A glutamate sits on a strand among threonines and leucines, a negative charge in otherwise mild surroundings. It belongs to an OsmC family peroxiredoxin from Pseudomonadota, the target of a 120-residue nanobody. The structures and outcomes described here all come from computation, and none has been measured in an experiment.

Target sequence: MEIKLKPKTFGPVFIHTDQQRTIRYGRSDDSVDQVAPPTDSPADTLLFSLGACIAISLQMQAEKNEITLDAFQVQVTSKKAEDLPNRFDCFEVLIPRSIFEDSEFAESLLRSAKSICTVSNTLNAEVTLTLI

Starting nanobody: EVQLAESGGGLVEPGGSLRLSCAASGRTFSKITMGWGRQAPGKQRELVATINRFGFTYYVDSVKGRFTISRDNAKNTVYLQMNSLKPEDTAVYYCNAPKGLYGDRFYESWGQGTQVTVSS

Structure prediction before any mutation:
């Protein structure tokens, strides 16, 4: 991989949740078992907070609609803005499509979860939710 | 809201390589995640690889280490380099913009598909 002139990126970070809204954190998709975010990167901590907020909001909205979601994990990435001041440009949250029964339910749940996610709504940057 | 056209499929021997290309049209290509899916005969379509607008990639386990997805935002093109091909990779490969909430719009796009056959 050429590293010359690549924009600075952030993440990926991984957040796992279940029906009890237990949250686990990790920096590798096969090792998402920590009870707290690592303390060595404020940038990663913000990504972890965003991912946890989205994951919890999905569980909350599913519960409100009397739907049980299987345990799942989300991935968060971002990129540094190309201009000053230093800031995140935007965020992408990857969510497994397999937890949703169909497209209409997925759209409804994603919209309602994003609507109630305090962290996402507080950030002055776009947050995209992508199903994988 | 992108229109997608794949090319580069064909017949190849086991162990061989192919590079698929997907030409995209629409103003939002550089702002969305792109990917490839495939559908083998008698099977459901499955995701193969994605690459987001920042260049982060995701691969299903069955292709990790063999396939590489890349994108060229200036050319509105996404590529799938497929190495060490196996007969089980035989499928119609589709360029894809994965379903997601992009701003206030929820959508997914698929191309028409290109056949990849890894012959015994």
């Amino acid at each position: 991989m050429e590293i010359k002139l690549k924009p600075k990126t952030f993440g990926p970070v991984f957040i796992h949740t279940d029906q009890q809204r237990t949250i686990r954190y990790g920096r590798s998709d096969d090792s998402v078992d920590q009870v707290a975010p690592p303390t060595d990167s404020p940038a990663d901590t913000l990504l972890f907070s965003l991912g946890a907020c989205i994951a919890i909001s999905l569980q909350m909205q599913a519960e409100k609609n009397e739907i049980t979601l299987d345990a799942f994990q989300v991935q968060v990435t971002s990129k540094k803005a190309e201009d000053l001041p230093n800031r995140f440009d935007c965020f992408e949250v990857l969510i497994p499509r397999s937890i949703f029964e169909d497209s209409e339910f997925a759209e409804s749940l994603l919209r309602s979860a994003k609507s109630i996610c305090t962290v996402s709504n507080t950030l002055n940057a776009e947050v995209t939710l992508t199903l994988i | 809201e992108v229109q997608l056209a794949e090319s580069g499929g064909g017949l190849v021997e086991p162990g061989g390589s192919l590079r698929l290309s997907c030409a995209a049209s629409g103003r939002t290509f550089s702002k969305i995640t792109m990917g490839w899916g495939r559908q083998a005969p008698g099977k459901q379509r499955e995701l193969v690889a994605t690459i987001n607008r920042f260049g982060f990639t995701y691969y299903v386990d069955s292709v990790k280490g063999r396939f590489t997805i890349s994108r060229d935002n200036a050319k509105n093109t996404v590529y799938l380099q497929m190495n060490s091909l196996k007969p089980e990779d035989t499928a119609v490969y589709y360029c894809n913009a994965p379903k997601g909430l992009y701003g206030d719009r929820f959508y997914e796009s698929w191309g028409q598909g290109t056949q990849v056959t890894v012959s015994s």

Residues are numbered sequentially along each chain, not by an antibody scheme. The glutamate is the target's E92. The nanobody's CDR1 and CDR2 loops cover the strands around it, while CDR3 runs along the target's L129 to L131 and reaches a helix bearing E107, L110 and R111. Each mutant is made from the working design, the best so far, and compared with it.

The first mutant is F54->Y, in CDR2, where the phenylalanine rests against the target's S78, K79 and C90. It comes out behind in the prediction. The tyrosine keeps those neighbors, adds T77 and hydrogen bonds to the backbone of C90. Perhaps the longer side chain is awkward to fit, or the new bond does not repay stripping water from the hydroxyl.

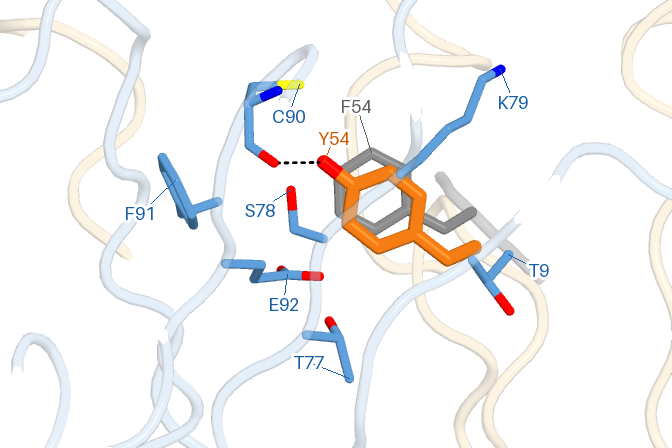
F54->Y beside the target's T77, S78, K79 and C90, with the old side chain gray, the new one orange and target residues blue. Here and below, any dashes link polar atoms that lie close in one sampled model; the text goes by what most predictions agree on, which may be fewer bonds.

G103->P changes a CDR3 glycine whose backbone hydrogen bonds to the target's E126. The ranking hardly moves. Proline leans on E126 instead, and the binder's R53 gains a salt bridge to that glutamate while its K64 loses one to the target's D29. The gains and losses may cancel.

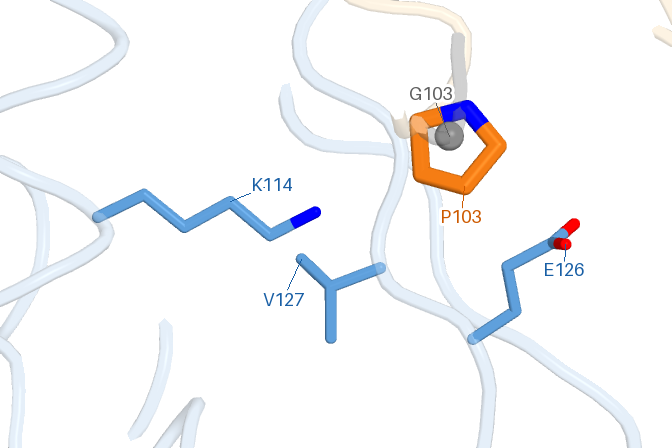
G103->P with the target's K114, E126 and V127.

In CDR1, T33 hydrogen bonds to the target's E92 and lies against T130. The mutant T33->I ranks higher and becomes the working design. Isoleucine keeps the T130 contact but cannot make the hydrogen bond, and the K64 salt bridge is lost too. A larger nonpolar surface may help, though no new contact accounts for the gain.

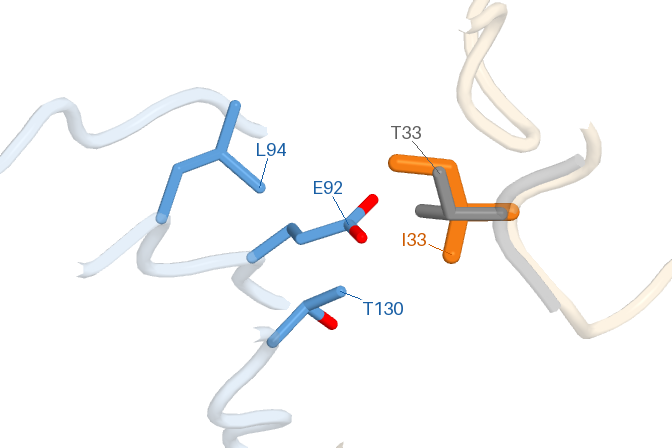
T33->I with the target's E92, L94 and T130.

G103->S returns to the CDR3 glycine, which now only grazes the target's K114 and E126. This one ranks lower, even though the serine's backbone hydrogen bonds to E126. Since proline was tolerated, a simple need for glycine's flexibility does not fit, and the cause is unclear.

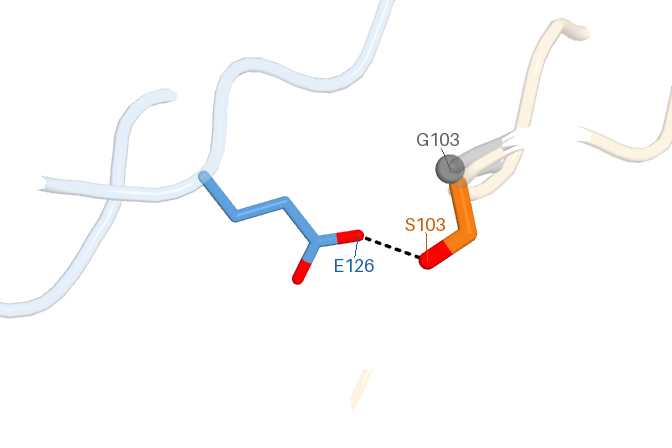
G103->S next to the target's E126.

The binder's K99, in CDR3, hydrogen bonds to the target's S103 and lies against it and L131, pairing with L131 backbone to backbone. K99->S comes out about level. Serine gives up S103 but keeps both the packing and the backbone bond at L131, which suggests that the long, charged side chain is dispensable here.

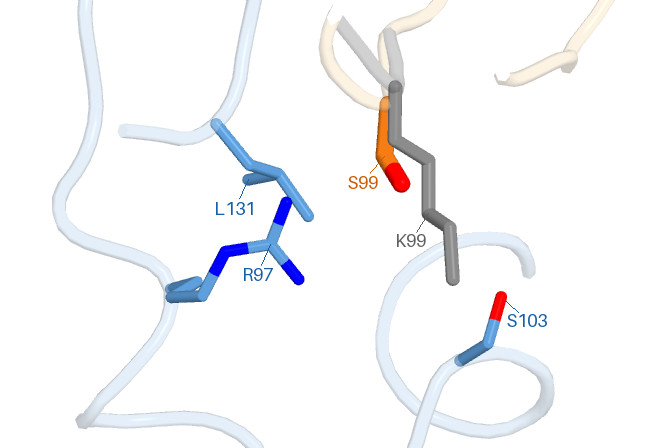
K99->S with the target's R97, S103 and L131.

Next door, G100->P replaces a glycine that brushes the target's L129, T130 and L131. The prediction puts it far behind. Proline itself makes only faint contact, and despite some gains elsewhere, the binder's K99 loses its packing and backbone bond with L131. Proline has a restricted backbone and no amide hydrogen, so it probably distorts the stretch that pairs with the target's strand.

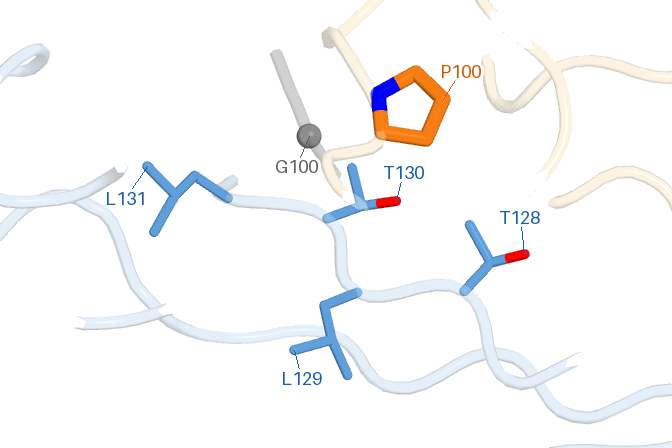
G100->P alongside the target's T128 to L131.

K99->D reverses the charge of the lysine that touches the target's S103 and L131. It ranks far lower. The aspartate loses S103, but keeps the L131 backbone bond and even forms a salt bridge with the target's R97. Neutral serine lost S103 without harm, so the negative charge is the likelier culprit, perhaps because the target's E107 is nearby.

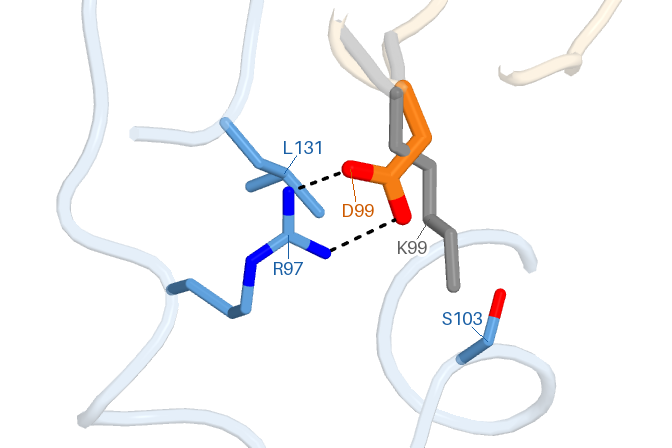
K99->D with the target's R97, S103 and L131.

F54->S removes the CDR2 ring, which in the working design covers the target's T77, S78, K79 and C90. The result is roughly a tie. Serine touches the target's T9 and hydrogen bonds to the backbone of S78, while the binder's R53 settles against K79 and E92. These contacts may make up for the missing ring.

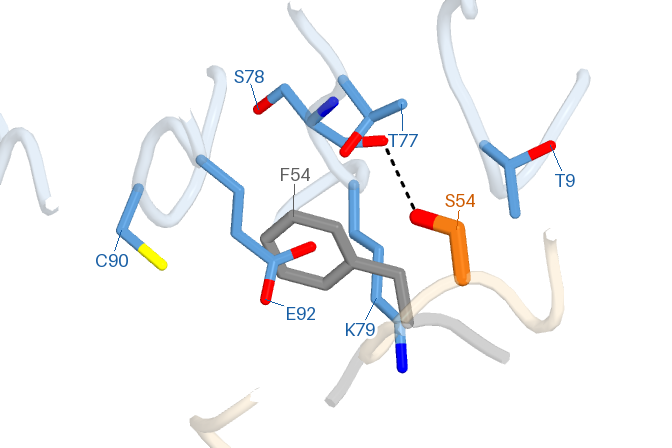
F54->S with the target's T9, T77, S78, K79 and C90.

F54->N puts an amide in place of the same ring, over the target's T77 to K79 and C90. It ranks about the same as the working design. Like serine, asparagine reaches T9 and bonds to the S78 backbone, although the binder's F56 loses touch with T9 and T77. The position seems to accept small polar residues more readily than the larger tyrosine.

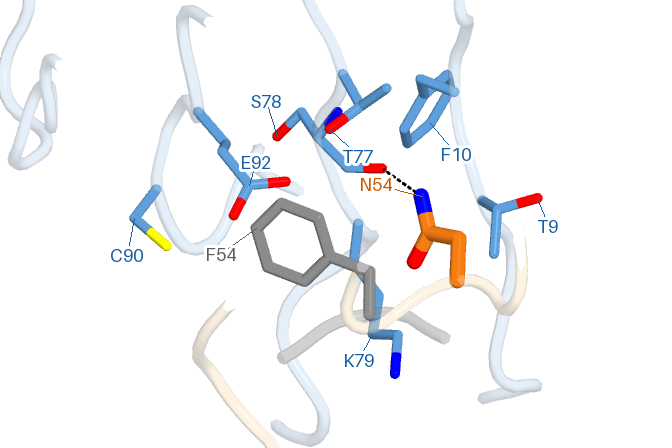
F54->N with the target's T9, T77, S78, K79 and C90.

F106->L alters a CDR3 residue lying on the target's helix, against A106, E107 and L110. It comes out ahead in the prediction and is carried forward. Leucine sits against the target's E107 and R111. The binder's K99 gains a salt bridge to E107 and its L101 reaches K114, while its E108 loses a salt bridge to R97. The smaller side chain plausibly lets the loop settle more comfortably on the helix.

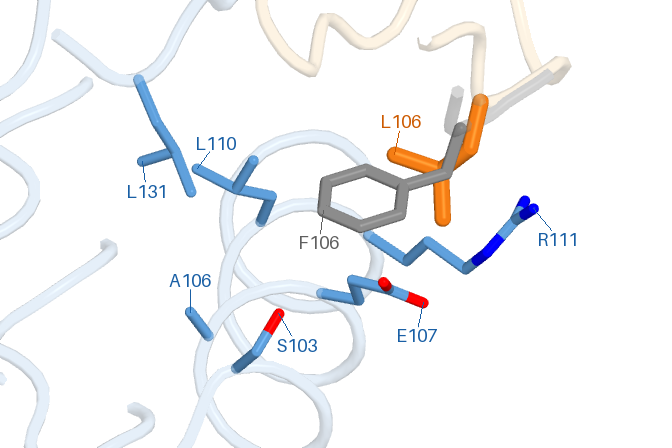
F106->L with the target's A106, E107, L110 and R111.

R105->S changes the adjacent CDR3 arginine, which has no lasting contact with the target. The mutant ranks far lower. Serine makes no steady contact either, but the binder's K99 loses its bonds to the target's S103 and L131 and ends up near the like-charged R111. The binder's R53 also loses a salt bridge to E92. The arginine may support the shape of the loop from outside the interface.

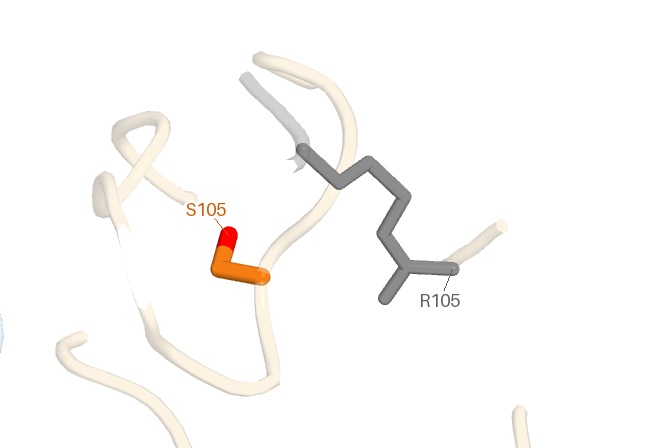
R105->S, with the old binder laid onto the new pose and no target residue close enough to draw.

I33->T restores the original CDR1 residue in place of an isoleucine resting on the target's T130. It ranks higher and becomes the working design. Threonine keeps T130 and regains the hydrogen bond to E92, as the binder's R53 and F54 lose their contacts with that glutamate. The opposite replacement also came out ahead, so either the preference depends on the leucine now at binder position 106, or these comparisons reflect variability in the prediction.

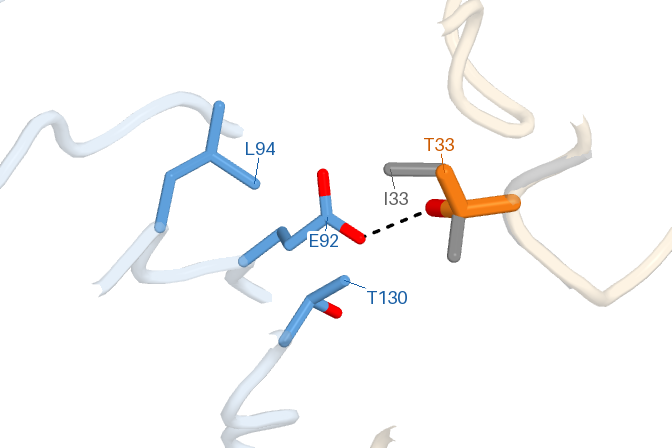
I33->T with the target's E92, L94 and T130.

In CDR2, N52 hydrogen bonds to the target's T77 and E92. N52->E falls far behind in the prediction. The new glutamate bonds to Q75 and T77, but presses against E92 with no hydrogen bond to it. An amide can donate to a carboxylate, whereas a second carboxylate repels it, which is the likely cost.

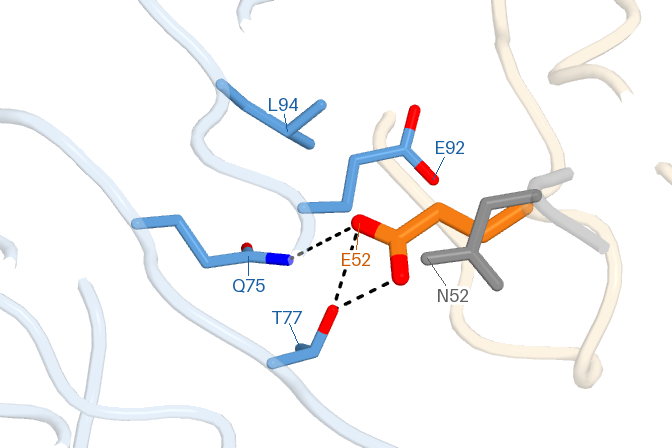
N52->E with the target's Q75, T77 and E92.

Y58->F takes the hydroxyl off a CDR2 tyrosine that leans on the target's terminal I132. The ranking is essentially unchanged. Phenylalanine makes the same contact, so the hydroxyl appears to contribute little.

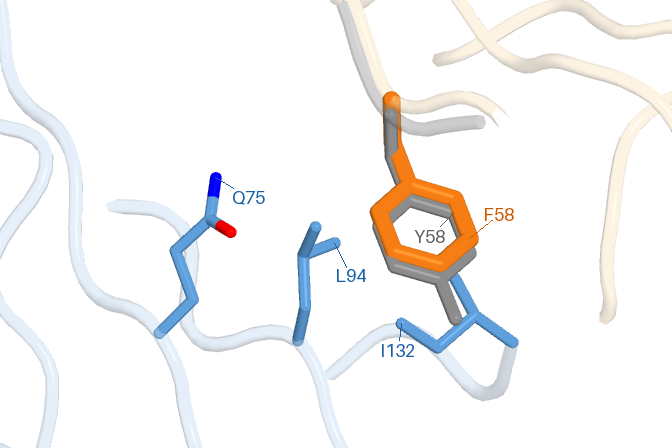
Y58->F with the target's Q75, L94 and I132.

F56->W enlarges the CDR2 ring nestled against the target's T9, G11, P12 and T77. This mutant comes out far behind. Tryptophan touches the very same residues, so the contacts alone do not explain the drop. Its bulkier ring may fit poorly against the glycine and proline of this loop.

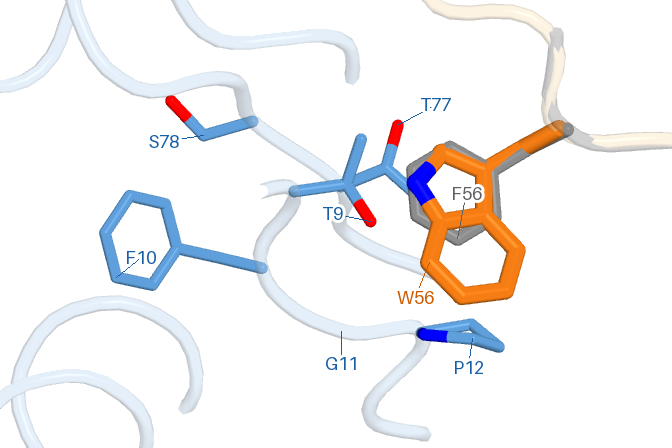
F56->W with the target's T9, G11, P12 and T77.

Y58->N swaps the ring lying on the target's I132 for a small amide. It ranks neither higher nor lower to any clear degree. Asparagine leaves I132 and hydrogen bonds to the target's Q75, apparently an even trade.

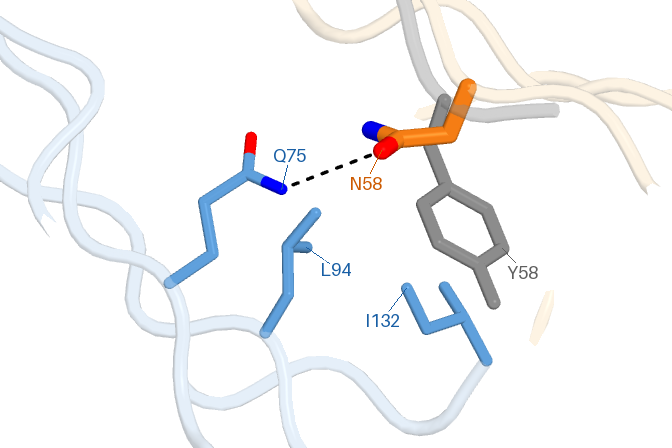
Y58->N with the target's Q75, L94 and I132.

The best design overall is the one left after I33->T. Because the two replacements at position 33 cancel, it differs from the start only by F106->L. It ranks far higher than the starting nanobody, and its interface is predicted with confidence.

Final nanobody: EVQLAESGGGLVEPGGSLRLSCAASGRTFSKITMGWGRQAPGKQRELVATINRFGFTYYVDSVKGRFTISRDNAKNTVYLQMNSLKPEDTAVYYCNAPKGLYGDRLYESWGQGTQVTVSS

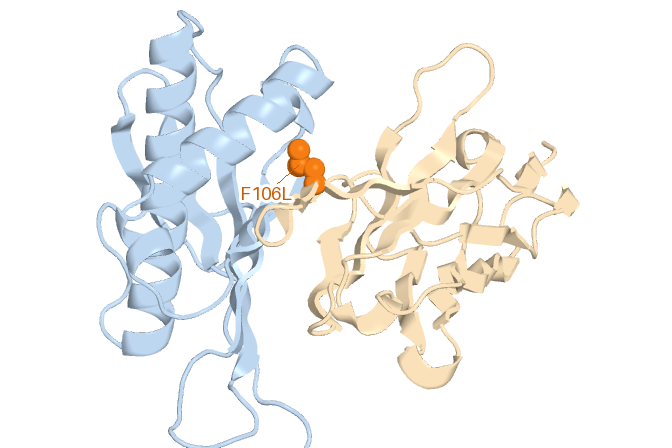
The final complex, with the target pale blue, the binder pale orange and the side chain that differs from the start shown as orange spheres.

The predictions favor a binder whose CDR3 pairs with the target's terminal strand, through backbone bonds from binder K99 to L131 and from binder L101 to L129. They favor glycine over proline at position 100 between those residues, and arginine over serine at 105, although it makes no steady contact. Against the target's helix, binder position 106 does better with leucine than phenylalanine. Position 99 accepts lysine or serine.

Over the strands, the predictions favor a neutral hydrogen bond donor at binder position 52, facing the target's E92, and phenylalanine at 56, against G11 and P12. Threonine at 33 suits the final design, though isoleucine led earlier. There is more freedom at 54, which takes phenylalanine, serine or asparagine, and at 58, which takes tyrosine, phenylalanine or asparagine. The choices to avoid are acidic residues at 52 and 99, larger rings at 54 and 56, proline at 100, and serine at 103 or 105.